# Design review: a nanobody against a COQ10 START domain protein

## The starting interface

The target is the coenzyme Q-binding protein COQ10 START domain-containing protein from a Euryarchaeota archaeon. The binder is a 119-residue nanobody. All structures and binding effects described here are predicted by computation, not measured.

Target sequence: MPRSVTREAHFADGAAAIAWSMITTPSEWTAWMPDLKMVLRMEEGDLQPDERIITYAAIRSRPSEHHWINESSSSDHLTLRLEQEMRLDRLSLQAIDHLVHRWSRSRDEEGELFTFTIEWEFTGFIGRLFLNRIARSTFTATAQRTIENLVNAVVHLMQERGQQQPEEE

Starting design: QVQLQESGGGLVQAGGSLRLSCAASGTISSINDMGWYRQAPGKQREWVAGIFDDGIIFYADFVKGRFTISRDNAKNTVFLQMNSLKPEDTAVYYCNRLPANPGRPSEPWGKGTQVTVSS

Modelled complex:
């Protein structure tokens, strides 16, 4: 069974549209996603089925290159499956059989609920419990930073727009 | 506004080397995230290499091991050392700030510098 971690945020309707646009527009990811330096697409416009997206990131000055497949997308979800990672230390990622990033949006009493889930599974048995503990800690931090950065980016953009019409107390 | 001037291109035999320079000027406090792109006749412009403000460097697969990007911050200059050149490296080479999506560069491009590699 795949393991996962999930982080959530709520947005009001106007903010929700901005947030979803940021999530579904890979060219904008470098403005808010943690540690992301560059995104490369071979397509323009809307995300396409089975489209490859390459992300270049650096964590603690260690560069990495991730090849993602748009496995499924719609107006309320986006699933990116990791096909390939290239970095100097290949051992840790060659043990992962499955790595997926999932975004979803839905409505509840507080507004639009956005979720970000990192889903993973290691191959083989040896060291699986230890690797899952390390992975859970790492992916939890990644998911937390990702959702926090999204919220901050949306709030910042909304404040720029509101500065043209300041409200009274 | 940033102004970019590429230089250092030329004609070279396969296996040869060239060093490109990109002089940047303008009103920004730093030109830290810079890259090289190229466009062969009849093809789309493609990203080649990038150097970021923290010194992190990335290369496109087709040039890894042959090209080296570097920067002289004091002179606001970015370089591309191209070794082991192949005829398929023939293109006009451009420098620019690294956009989030290199396939959609809406920023002004300079004239570039022609690199021609003969077989």

Numbering runs sequentially along each chain, without an antibody scheme. In the binder's CDR2, Phe52 rests on target Lys37 and Met38, Ile56 on target Ala58 and Ser61, and Phe58 on target Lys37, Tyr56 and Pro63. Binder Asp54 forms a salt bridge with the same lysine.

In CDR3, Asn101 meets target Ser27, Pro102 covers target Met38 and Leu40, and Arg104 lies against target Glu44. Framework Trp47 contacts target Met38 and Tyr56, while framework Asp61 sits near a like charge, target Glu65.

## CDR2 and the target's strands

Trial 1 makes I56N, after which the binder is predicted to hold the target much more loosely than the starting design does. Isoleucine lies against target Ala58 and Ser61, whereas the asparagine variant has no reliable bound pose. A polar amide probably substitutes poorly for that hydrocarbon surface.

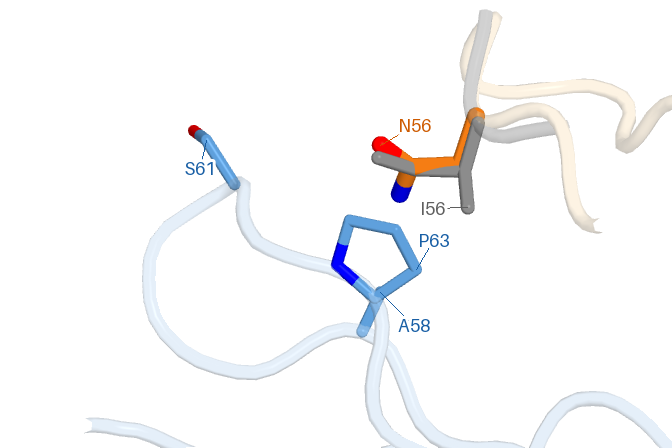
I56N beside target Ala58, Ser61 and Pro63, with the old side chain gray, the new one orange and target residues blue. These views use one predicted model apiece and draw its polar contacts as dashes; the text follows the consensus of the predictions, so the two can differ.

In trial 2, the F58K/N101Q replacements severely compromise predicted affinity. The model can no longer place the binder with confidence. Lysine removes the ring that covers target Lys37, Tyr56 and Pro63 and may repel the first of these. The longer amide near target Ser27 could also contribute.

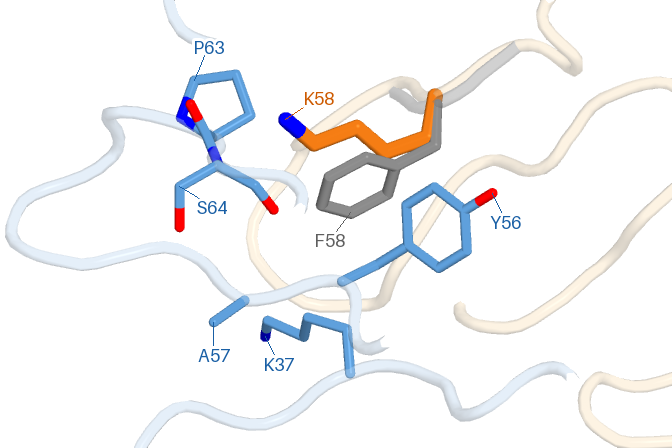
F58K laid onto the earlier design's pose, with target Lys37, Tyr56 and Pro63.

Think of trial 3, F52Y/I56T, as a large downgrade to predicted binding. No dependable pose emerges. Tyrosine adds a hydroxyl to the ring beside target Lys37 and Met38, and threonine offers target Ala58 less hydrocarbon. Added polarity at either site may be responsible, and the starting design remains the current lead.

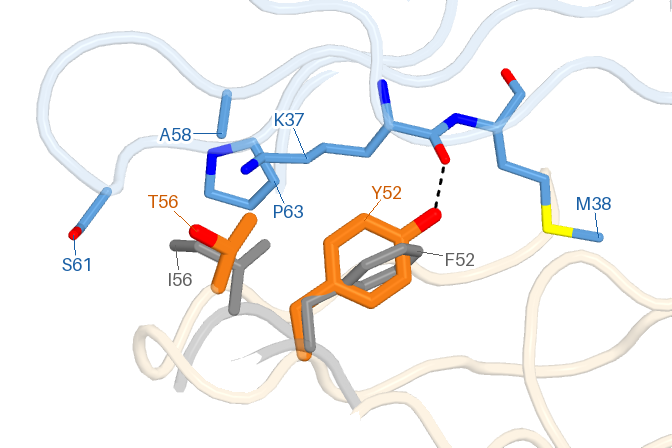
F52Y/I56T with target Lys37, Met38, Ala58, Ser61 and Pro63.

## The CDR3 loop and CDR2 positions 54 to 57

Versus the current lead, I57T/G103K in trial 4 is predicted to bind better. Binder position 57 only grazes target Pro63 with either side chain. Gly103 makes little contact with target Arg41 and Glu44, whereas Lys103 rests against target Met42 and hydrogen-bonds to its backbone. That attachment could explain the gain, though this trial does not separate the replacements. Both are carried forward.

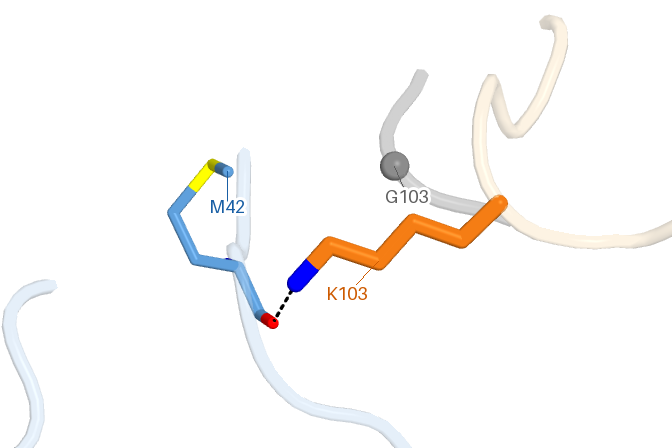
G103K beside target Met42, with the old binder laid onto the new pose.

After D54N/I56M in trial 5, the binder is expected to hold on far more loosely than the current lead. Its placement becomes uncertain. Asparagine lacks the charge for the salt bridge to target Lys37, and methionine puts a flexible chain where a branched one meets target Ala58. Either change could account for the loss.

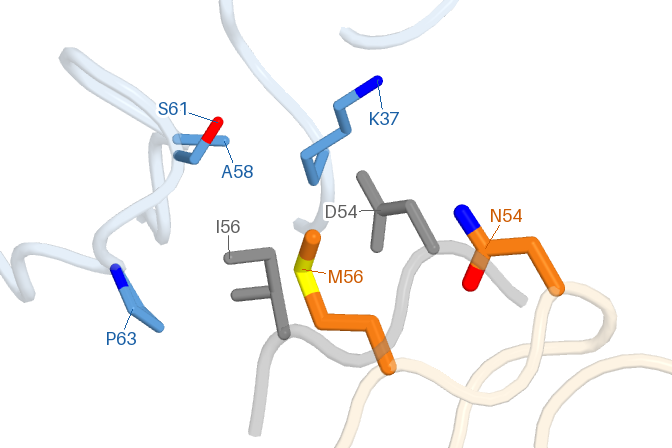
D54N/I56M with target Lys37, Ala58, Ser61 and Pro63.

The K103A/R104H replacements of trial 6 boost predicted affinity. Binder Ala103 still touches target Met42 but gives up the lysine's hydrogen bond. Binder Arg104 forms a salt bridge with target Glu44 in the current lead. Histidine instead lies against that glutamate and hydrogen-bonds both to it and to the backbone of target Arg41 and Met42.

Binder Asn101 also gains packing and a backbone hydrogen bond at target Arg41. The broader network appears to outweigh the lost interactions, and the pair becomes part of the current lead.

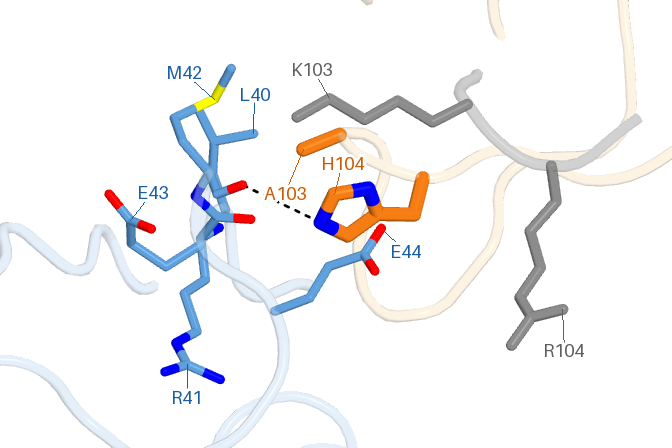
K103A/R104H along target Leu40 to Glu44, with the old binder laid onto the new pose.

## The nonpolar contacts of CDR2 and CDR3

Trial 7, F52M/I56W, amounts to a downgrade in modelled binding. Binder Met52 keeps the phenylalanine's contact with target Lys37 but loses target Met38. Trp56 adds target Arg62 to the Ala58, Ser61 and Pro63 that isoleucine now touches, and binder Phe58 picks up target Met38. The added contacts apparently fail to offset the missing ring at 52, an awkward fit at 56, or both.

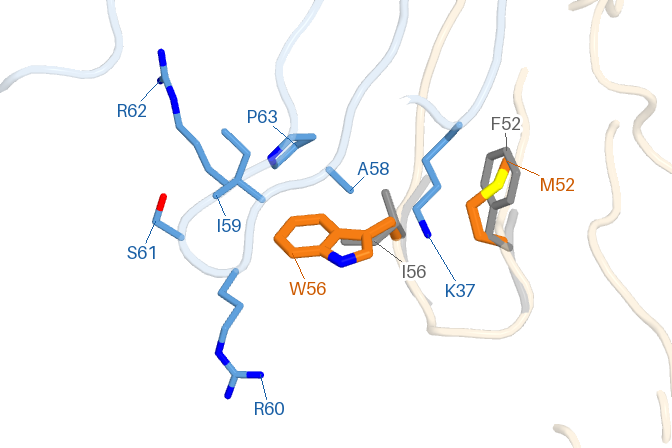
F52M/I56W with target Lys37 and the stretch from Ala58 to Pro63.

Against the current lead, F58M in trial 8 is predicted to bind worse. Methionine keeps the ring's partners, now target Lys37, Tyr56, Ala57 and Pro63, and adds target Met38, so the contacts alone do not explain the result. A rigid, flat ring may suit this surface better than a flexible chain that must become ordered on binding.

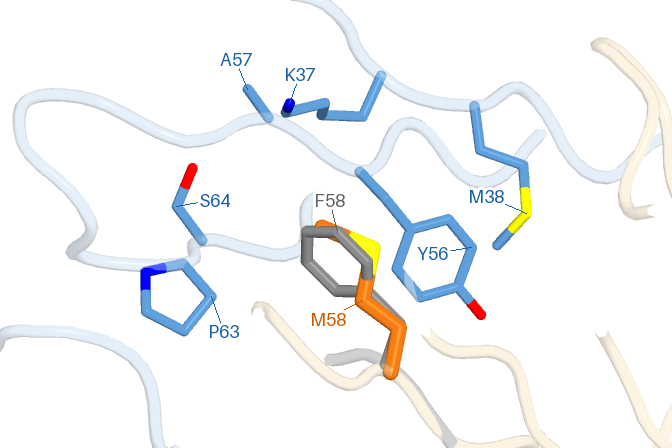
F58M among target Lys37, Met38, Tyr56, Ala57 and Pro63.

With I56M/L98W in trial 9, the binder's predicted grip is much looser than the current lead's. Ile56 ordinarily meets target Ala58, Ser61 and Pro63, and binder Leu98 meets target Met38, but the variant yields no trustworthy complex. Lost branching at 56 and crowding at 98 are both plausible causes.

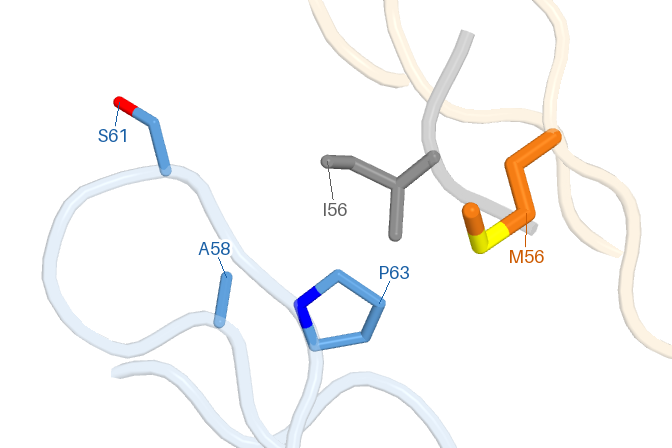
I56M beside target Ala58, Ser61 and Pro63.

In trial 10, the F58H/A103V replacements sharply reduce computed affinity. The bound arrangement is unresolved. Histidine is smaller and more polar than the phenylalanine beside target Tyr56 and Pro63, while valine adds a branch where alanine meets target Met42. Their effects cannot be told apart here.

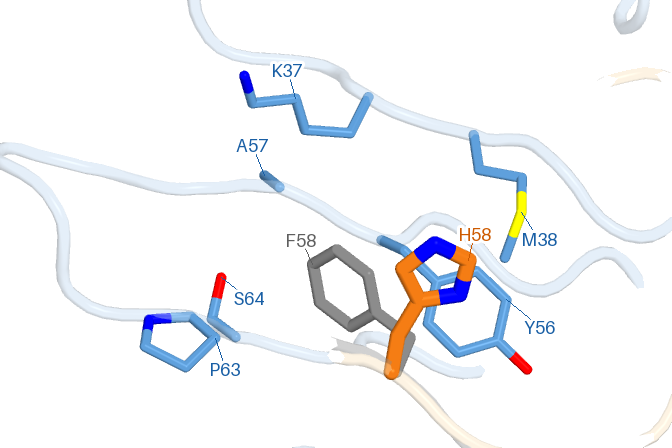
F58H laid onto the earlier design's pose, with target Lys37, Met38, Tyr56 and Pro63.

Think of F52A/A103E, trial 11, as a major downgrade to expected binding. The binder finds no convincing position. Alanine removes the ring over target Lys37 and Met38, and glutamate brings a charge beside target Met42, in a loop that also carries Glu43 and Glu44. Lost packing, repulsion or both may be at work.

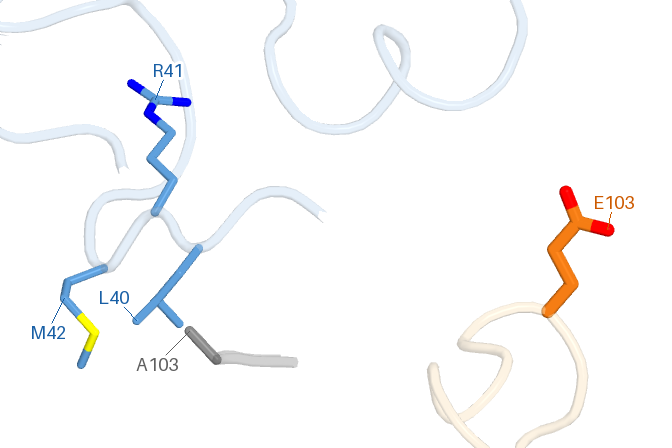
A103E laid onto the earlier design's pose, with target Leu40, Arg41 and Met42.

Versus the current lead, I56R in trial 12 is modelled to bind far worse. Isoleucine's fit against target Ala58, Ser61 and Pro63 gives way to an uncertain pose. A long, charged side chain probably suits this small patch poorly, especially with target Lys37 nearby. The trial 6 design remains the current lead.

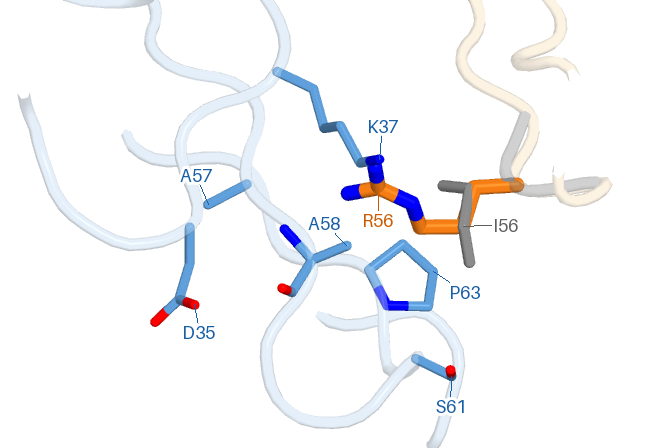
I56R laid onto the earlier design's pose, with target Lys37, Ala58, Ser61 and Pro63.

## Positions 56 and 57 and the middle of CDR3

After T57I in trial 13, the binder is predicted to hold the target more tightly than the current lead does. The restored isoleucine only brushes target Pro63, as threonine does, so direct contact explains little. Neighbouring binder Phe58 gains target Met38, which suggests an indirect effect on how CDR2 sits. Ile57 is carried forward.

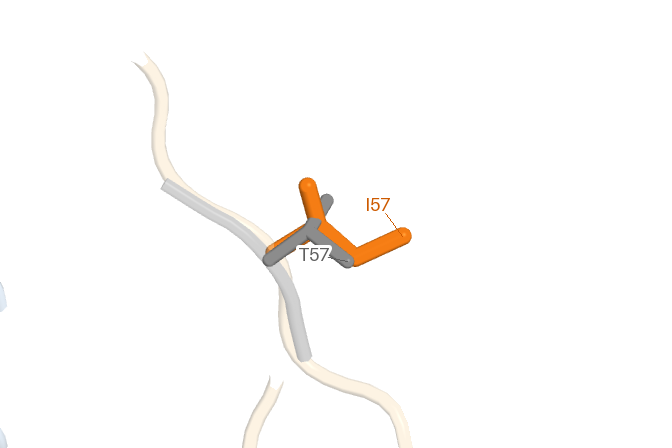
T57I, with no target residue near enough to be drawn.

The A103P/H104E replacements of trial 14 heavily compromise predicted affinity. Neither new residue keeps a stable contact, so the packing and hydrogen bonds from these positions to target Arg41, Met42 and Glu44 disappear. Binder Phe52 and Phe58 also lose target Met38, and framework Lys64 loses its salt bridge to target Glu65, although binder Trp47 gains target Leu40. Proline may distort the loop, and glutamate may be repelled by target Glu44.

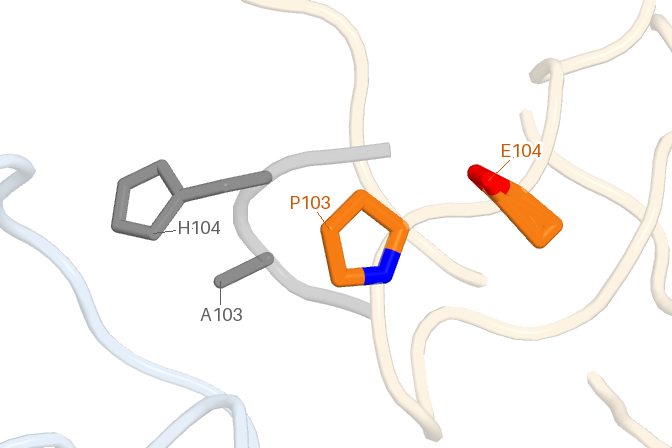
A103P/H104E with the old binder laid onto the new pose and no target residue near enough to be drawn.

Trial 15, I56Y/A100S, is a large downgrade to computed binding. No pose can be assigned with confidence. Tyrosine may be too bulky for isoleucine's place against target Ala58, Ser61 and Pro63. Serine adds a hydroxyl where binder Ala100 touches target Thr30 and makes a backbone-to-backbone hydrogen bond with target Val39, which could also disturb the fit. Neither replacement is kept.

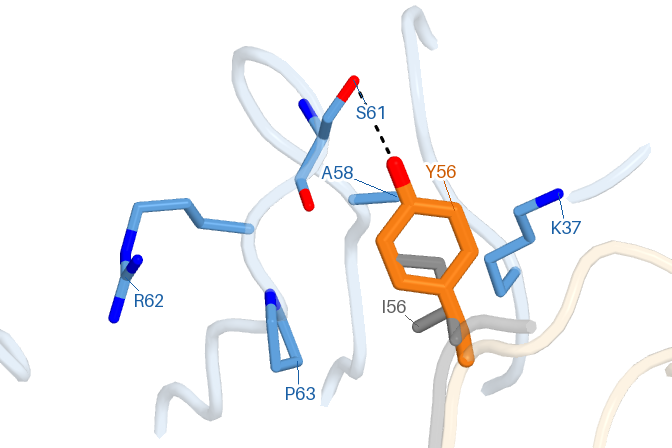
I56Y with target Lys37, Ala58, Ser61, Arg62 and Pro63.

## The whole interface

The best design comes from trial 13 and differs from the start by G103A/R104H. It is predicted to bind far better than the starting design, with a confidently modelled interface.

Final design: QVQLQESGGGLVQAGGSLRLSCAASGTISSINDMGWYRQAPGKQREWVAGIFDDGIIFYADFVKGRFTISRDNAKNTVFLQMNSLKPEDTAVYYCNRLPANPAHPSEPWGKGTQVTVSS

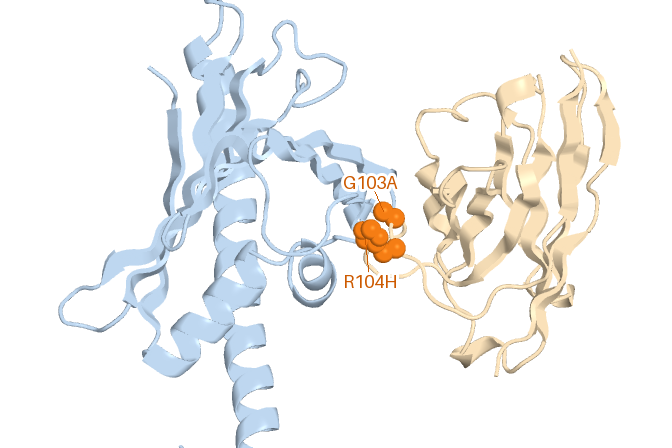
The final complex, with the target pale blue, the binder pale orange and the side chains that differ from the start as orange spheres.

Against the target's strands, the predictions favor a nonpolar CDR2 face built from Phe52, Ile56 and Phe58. Every variant that replaces Ile56 fares worse, although only asparagine and arginine are tested alone. Phenylalanine is preferred to methionine at 58, and isoleucine to threonine at 57. Support for Phe52, and for Asp54 opposite target Lys37, rests on their contacts and on paired replacements.

In CDR3, the favored design sets nonpolar Leu98, Ala100 and Pro102 against the surface formed by target Thr30, Met38 and Leu40. It pairs a small Ala103 on target Met42 with a His104 that hydrogen-bonds to target Glu44 and the nearby backbone.

The predictions argue against polar or charged residues at binder position 56 and against giving up the phenyl ring at 58. Less certainly, because the changes come in pairs, they disfavor large aromatics at 56 or 98, proline or valine at 103, and acidic side chains facing the target loop that carries Glu44.